# Mutating a nanobody against a rhodanese domain-containing protein

The target is a rhodanese domain-containing protein from Eubacteriales, modelled with this sequence: MMNLVKEYFQGIPQDKYGIDLVKFEEMNIKGQLKGYILLDIREREKFNAFRIAGSINIPFREIGANLERIPKDQKIILICNTGFTAAQTSSLLNLLGYQTWTLRDGIEGYIDIGGEVERTRLAA

The binder is a 115-residue nanobody that starts as: QVQLQESGGGLVQAGGSLRLSCAVSGIIVSLLKMYWYRQAPGKQRELVAIISTGLNTAYADSAKGRFTISRDNTKNTVYLQMDNLKPEDTAVYYCNAKRGSGDYWGQGTQVTVSS

This is the structural model for those sequences.
Amino acid sequence: MMNLVKEYFQGIPQDKYGIDLVKFEEMNIKGQLKGYILLDIREREKFNAFRIAGSINIPFREIGANLERIPKDQKIILICNTGFTAAQTSSLLNLLGYQTWTLRDGIEGYIDIGGEVERTRLAA
Amino acid sequence: QVQLQESGGGLVQAGGSLRLSCAVSGIIVSLLKMYWYRQAPGKQRELVAIISTGLNTAYADSAKGRFTISRDNTKNTVYLQMDNLKPEDTAVYYCNAKRGSGDYWGQGTQVTVSS
């Protein structure tokens, strides 16, 4: 147990597993997000209202029961409203051997800088 | 038609400042999401700053605290103020504008920071 925690902190990269909005937008423009799973951990209702294109949803409280849906061999960007909950989740998953990053400032920050989101139409 | 023209580049000593301008014609600049990119010799072009149509800004980590993007609607121009310049800031700087499917680029302006 102590070795796992020690190795985690020794291995933290300079970006601290955070992706700022400029880097994320650049990756999106260059088509580089295709190599990532965009995992939105907001409540299902918020995700269904709008989301970043190509993202999938596992609400924060349901992550533990849905770990089999989260691959360890693919890179993952965690998205929440502001990045706070995503950073908590990223730290835990990375400790467990996942490859995750947090979108800093979350989907709200992304929208503020004019980032495009998909919206789900209401059922007629 | 939309055209972007950068200016304000040049040679500056480390620690110095430059202000780049991106003059926009053919469209009102406030309708555009504006970007500053740079490309150093032998490197890929990288995004350094964003200003949204609503004037919200974001910066690459390499630019935070030193660079400021701004927009002047009366001059139809976007600026990049670059302070405390370092030799690693040496690059051709490009402004880029997006609106819908439109993607517009300037020709670039050279910034060279000597040690």

Residues are numbered sequentially along each chain, not by an antibody scheme. All structures and outcomes here are model predictions, not experimental results.

The site on the target combines helical residues V22, E25, E26, I29, K30, D112 and I113 with loop residues D20, R104, G114 and G115. It is an acidic surface interspersed with hydrophobic side chains. The nanobody meets it with all three CDR loops and part of its framework.

Each variant is built from, and compared with, the best design so far, called the reference. At first this is the starting sequence.

## I50→F

The binder's I50, in CDR2, rests against the target's V22 and E25. With phenylalanine in its place, predicted affinity drops sharply. The variant has no reliable bound structure, which suggests that a rigid ring does not fit the space isoleucine fills.

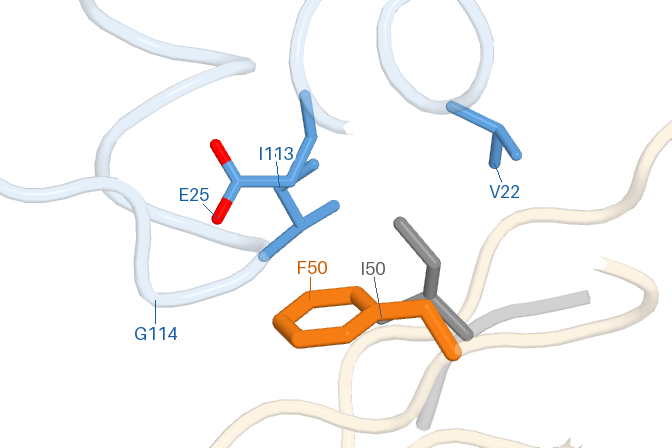
I50→F, with the old side chain in gray, the new one in orange, and target residues V22, E25, I113 and G114 in blue. In every panel, a dashed line is a polar contact in that particular model; a bond that most other predictions lack is treated as absent in the text.

## Y35→R

In CDR1, Y35 hydrogen-bonds to the target's E25 and lies against both E25 and I29. Modelled binding after Y35→R is far worse than that of the reference. No convincing pose emerges. Arginine could in principle pair with E25, but its charge apparently cannot make up for the lost ring.

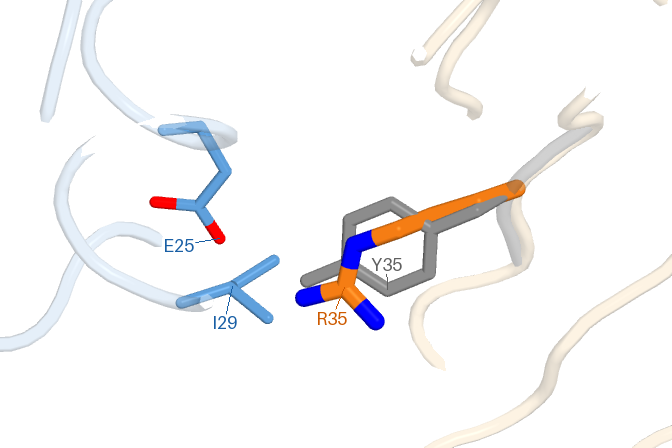
Y35→R, laid onto the earlier design's pose, beside target residues E25 and I29.

## Y35→E

Glutamate now replaces the same tyrosine, next to the target's E25 and I29. Under this mutation, predicted binding is much worse. The binder's placement becomes uncertain, plausibly because it loses an aromatic surface and presents a negative charge to E25. Y35 stays.

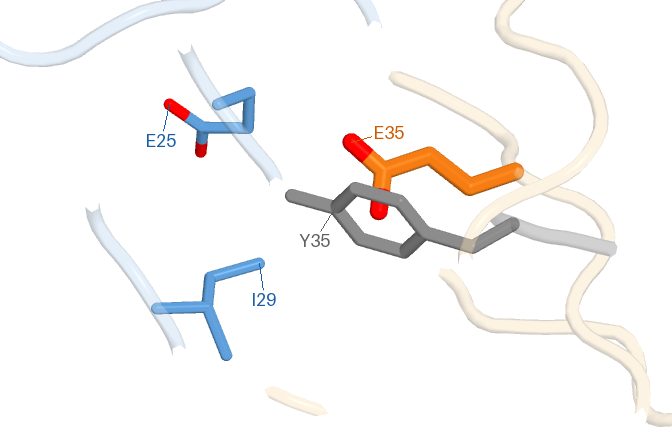
Y35→E with target residues E25 and I29.

## I50→Y

This variant puts tyrosine where I50 meets the target's V22 and E25. Taken alone, it is expected to bind far less tightly than the reference. Its contacts cannot be assigned with confidence. As with phenylalanine, the ring is probably too bulky, and a hydroxyl offers no rescue.

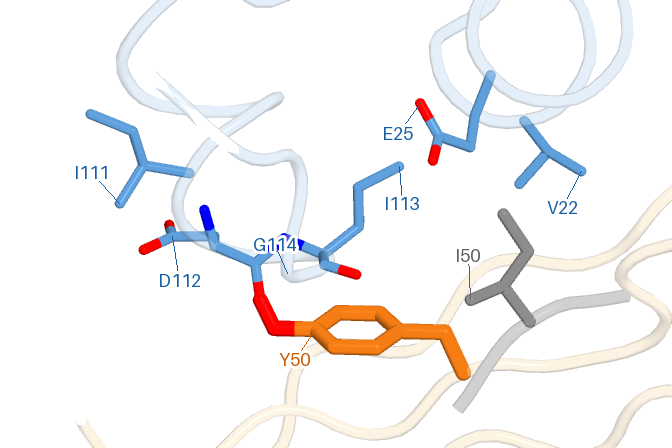
I50→Y among target residues V22, E25 and I111 through G114.

## S52→A

The binder's S52, in CDR2, hydrogen-bonds to the backbone of the target's D112 and touches I113. With alanine here, predicted affinity increases, and S52→A joins the reference.

A52 keeps the I113 contact without the hydrogen bond, while the binder's K33 stops packing against the target's G114. A hydroxyl must shed water to enter an interface, and this one's hydrogen bond may not repay that cost.

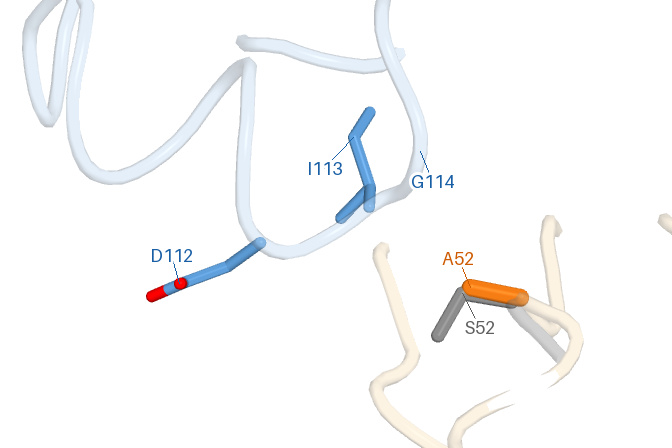
S52→A beside target residues D112, I113 and G114.

## Y59→V

Further along CDR2, Y59 only grazes the target's D20 and V22. Computed binding after Y59→V is better than that of the reference, so valine is carried forward with A52.

V59 just brushes V22, but the binder's D61 now packs against the target's D20. The benefit may be indirect, with a smaller, β-branched residue letting the neighboring stretch settle closer.

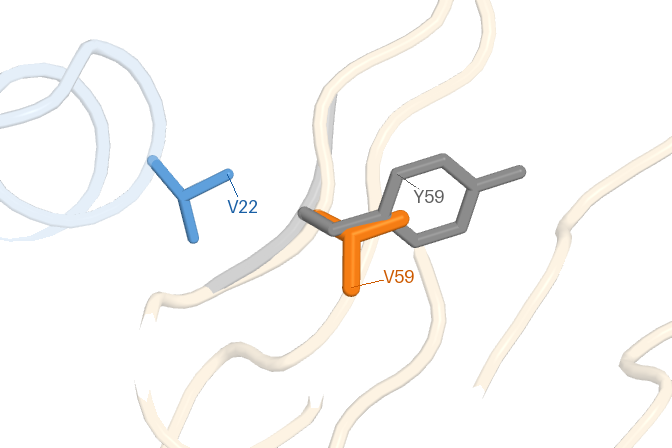
Y59→V near the target's V22.

## V59→I

Isoleucine adds one carbon to V59, which has only a glancing contact with the target's V22. Under V59→I, predicted binding is essentially unaffected, and the reference keeps valine. I59 skims the target's D20 and V22, apparently too lightly for the extra carbon to matter.

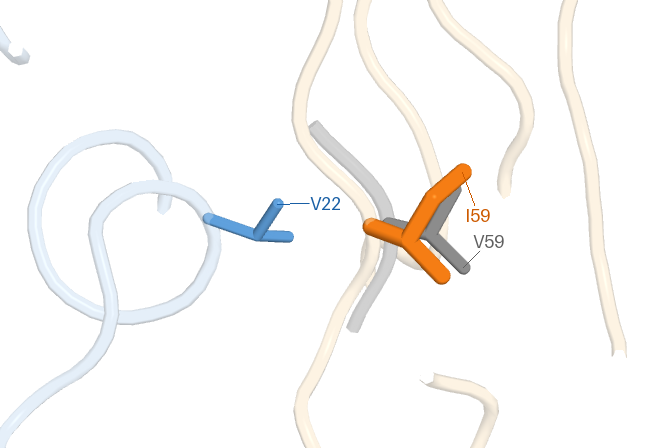
V59→I near the target's V22.

## A58→Y

The binder's A58, in CDR2, sits just within reach of the target's L21, V22 and I113. The A58→Y variant is predicted to bind much less tightly than the reference. It finds no dependable pose. Light contact need not mean spare room, and tyrosine probably overfills this gap.

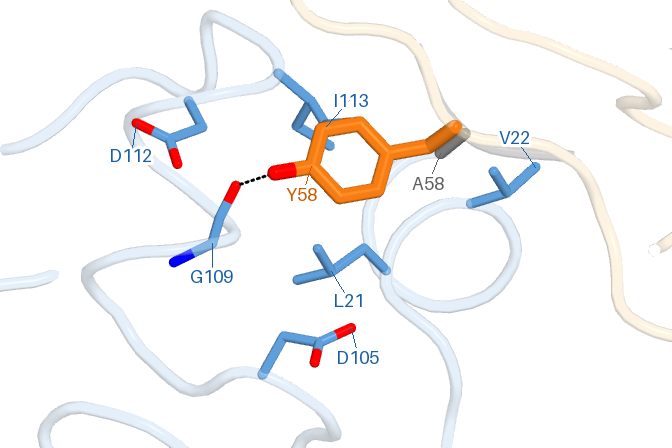
A58→Y among target residues L21, V22, D105, G109, D112 and I113.

## A52→R

The binder's A52 leans on the target's I113. If it becomes arginine, affinity is expected to fall steeply. The model cannot place this variant confidently. Although the target has acidic residues nearby, the likely problem is a long, charged side chain in a spot suited to a methyl group.

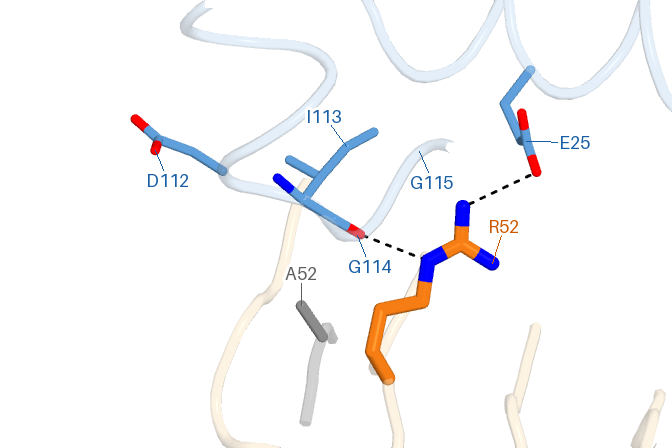
A52→R with target residues E25 and D112 through G115.

## L55→G

L55, in CDR2, makes no consistent contact with the target. Modelled binding after L55→G is better than that of the reference, which now carries A52, G55 and V59.

Glycine makes no lasting contact either, so contacts do not explain the gain. Glycine can adopt backbone angles that strain other residues, and it may ease the turn of this loop.

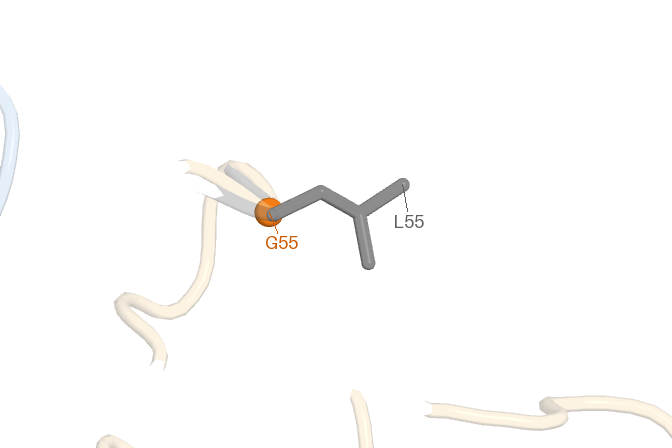
L55→G, with no target residue close enough to be drawn.

## I50→T

Threonine keeps the β-branch of I50 but offers the target's V22 and E25 a smaller, more polar partner. Under I50→T, computed binding is far worse. No trustworthy complex results. Together with the aromatic variants, this suggests that position 50 needs both the size and the hydrophobic surface of isoleucine.

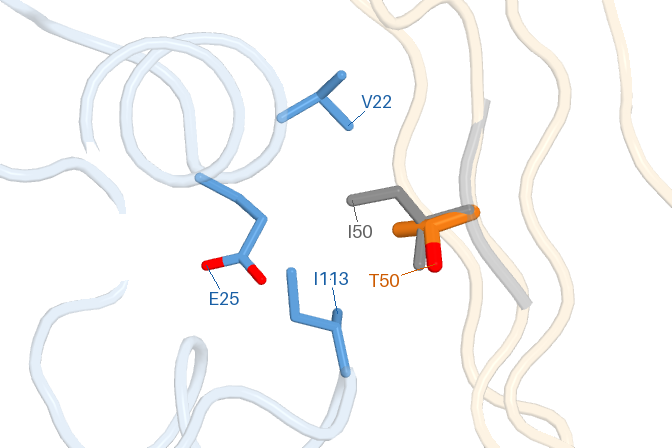
I50→T beside target residues V22, E25 and I113.

## K33→R

In CDR1, K33 forms a salt bridge with the target's E25 and hydrogen-bonds to the backbone of I113 and G114. The K33→R variant is expected to bind less tightly than the reference, so lysine stays.

R33 preserves those interactions and adds packing against G114, but the binder's Y35 no longer packs against E25. The larger guanidinium group may disturb the glutamate that these two binder residues share.

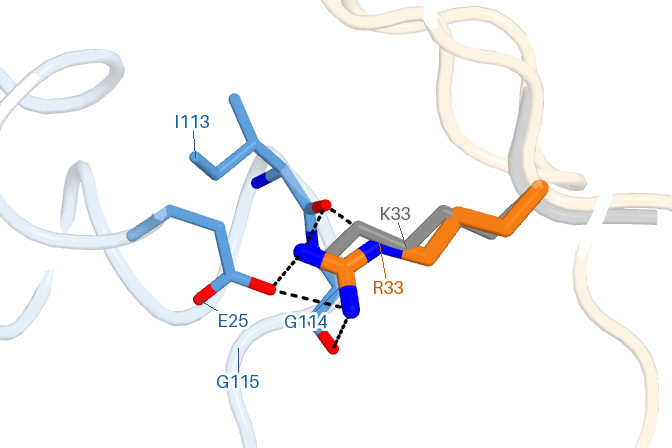
K33→R with target residues E25, I113, G114 and G115.

## N56→D

The binder's N56, in CDR2, lies against the target's D112 and hydrogen-bonds to its backbone. With aspartate substituted, predicted affinity decreases greatly.

D56 still touches D112, but the hydrogen bond is gone and two negative charges sit close together. Aspartate has nearly the shape of asparagine, so repulsion and the missing amide donor are the likely causes.

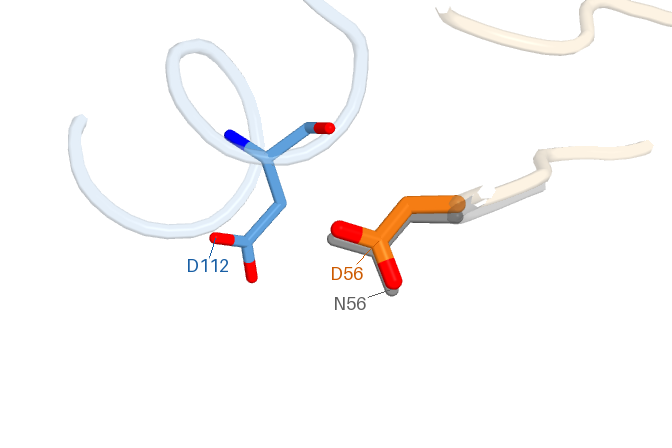
N56→D beside the target's D112.

## A58→L

Leucine replaces A58, which at this stage lightly touches the target's V22 and I113. Predicted binding after the mutation is much worse than that of the reference. The bound arrangement is left uncertain. Leucine's chemistry should suit these hydrophobic neighbors, so, as with tyrosine, size is the probable obstacle.

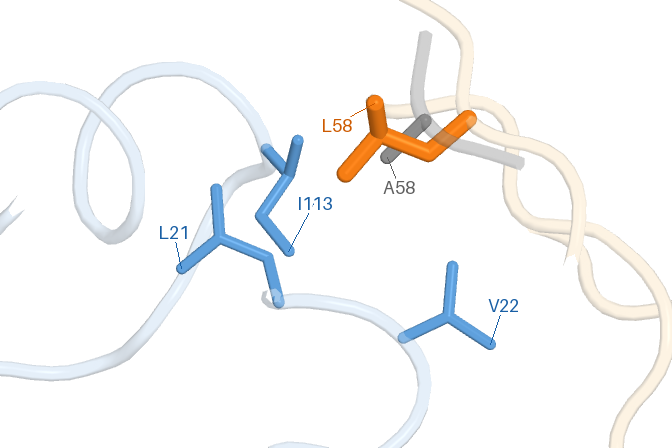
A58→L among target residues L21, V22 and I113.

## Y35→F

This mutation removes the hydroxyl that links Y35 to the target's E25, keeping the ring that meets E25 and I29. Under Y35→F, modelled binding is worse.

F35 contacts only I29, and the binder's L47 also loses its packing against E25. The setback is milder than with arginine or glutamate, suggesting that ring and hydroxyl each contribute.

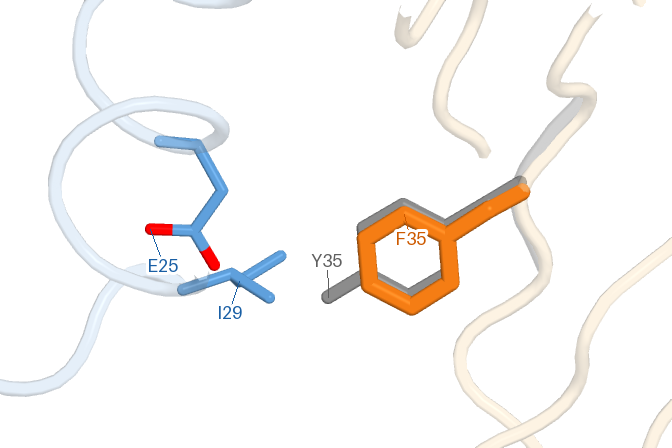
Y35→F with target residues E25 and I29.

## A52→S

Here the original serine replaces A52, which rests on the target's I113. Taken alone, this reversal is predicted to make binding less tight, and alanine stays.

S52 regains its hydrogen bond to the target's D112 backbone and still touches I113. The preference for alanine thus holds with G55 and V59 present, consistent with a hydroxyl that costs more than it returns.

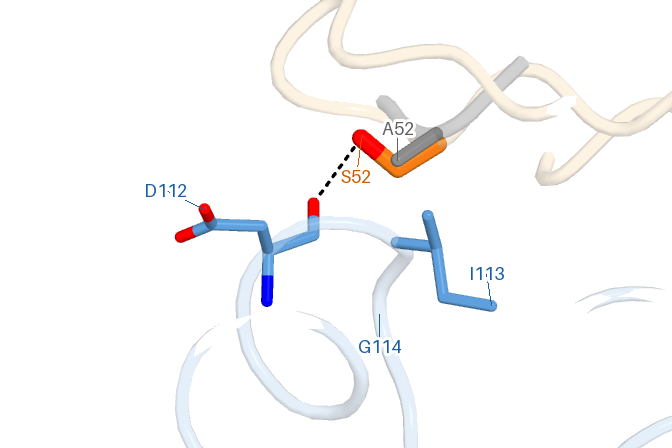
A52→S beside target residues D112, I113 and G114.

## V59→Y

The binder's V59 makes only faint contact with the target's V22. If the starting tyrosine is restored, affinity is expected to decrease, so valine remains.

Y59 touches V22 just as faintly. However, the binder's D61 loses its packing against the target's D20, and the binder's K64 comes near the like-charged R104 of the target. This supports the idea that position 59 acts through its neighbors.

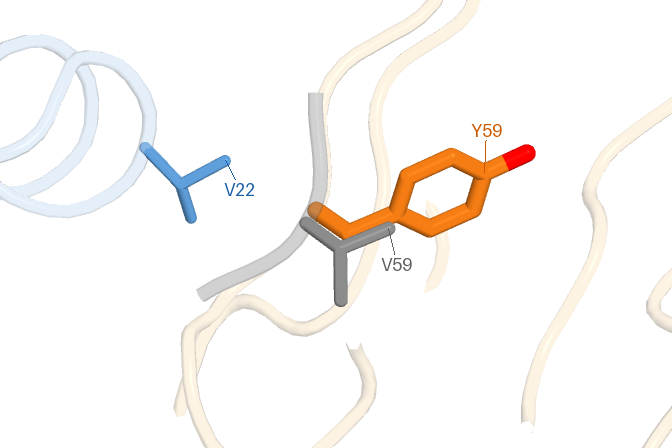
V59→Y near the target's V22.

## S52→A, L55→G and Y59→V together

The best design overall carries these three CDR2 mutations: QVQLQESGGGLVQAGGSLRLSCAVSGIIVSLLKMYWYRQAPGKQRELVAIIATGGNTAVADSAKGRFTISRDNTKNTVYLQMDNLKPEDTAVYYCNAKRGSGDYWGQGTQVTVSS

It is predicted to bind far better than the starting nanobody, though confidence in its modelled interface is only moderate.

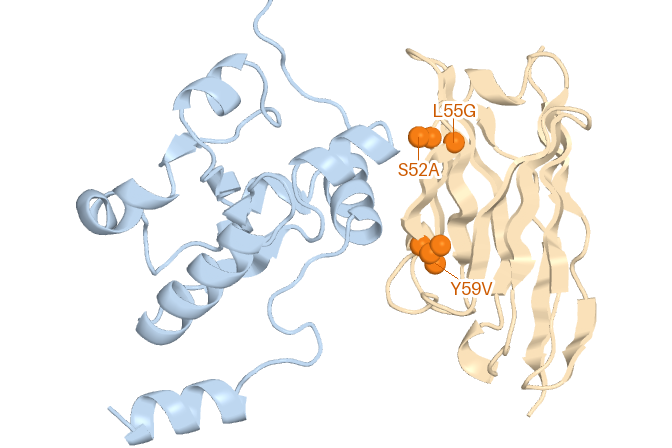
The final complex, with the target in pale blue, the binder in pale orange, and S52→A, L55→G and Y59→V as orange spheres.

## What this target wants from a binder

The predictions favor a binder that surrounds the target's E25 with lysine at 33 for a salt bridge, tyrosine at 35 for a hydrogen bond and packing that extends to I29, and isoleucine at 50, which also covers V22. Facing the target's D112 and I113, they favor a neutral hydrogen-bond donor, asparagine, at 56 and alanine at 52.

Other modelled contacts are untested by mutation. The binder's R45, L47, A60 and K98 line the target's helical stretch from V22 to K30, and its D61 reaches the target's D20 and forms a salt bridge with R104.

Elsewhere in CDR2, the predictions prefer compact residues: glycine at 55, alanine at 58, and valine or isoleucine at 59. They argue against rings or threonine at 50, bulk at 52 or 58, a charged residue at 35 and an acid at 56. Even the conservative K33→R and Y35→F lower predicted affinity, so around the target's E25 the exact side chain appears to matter.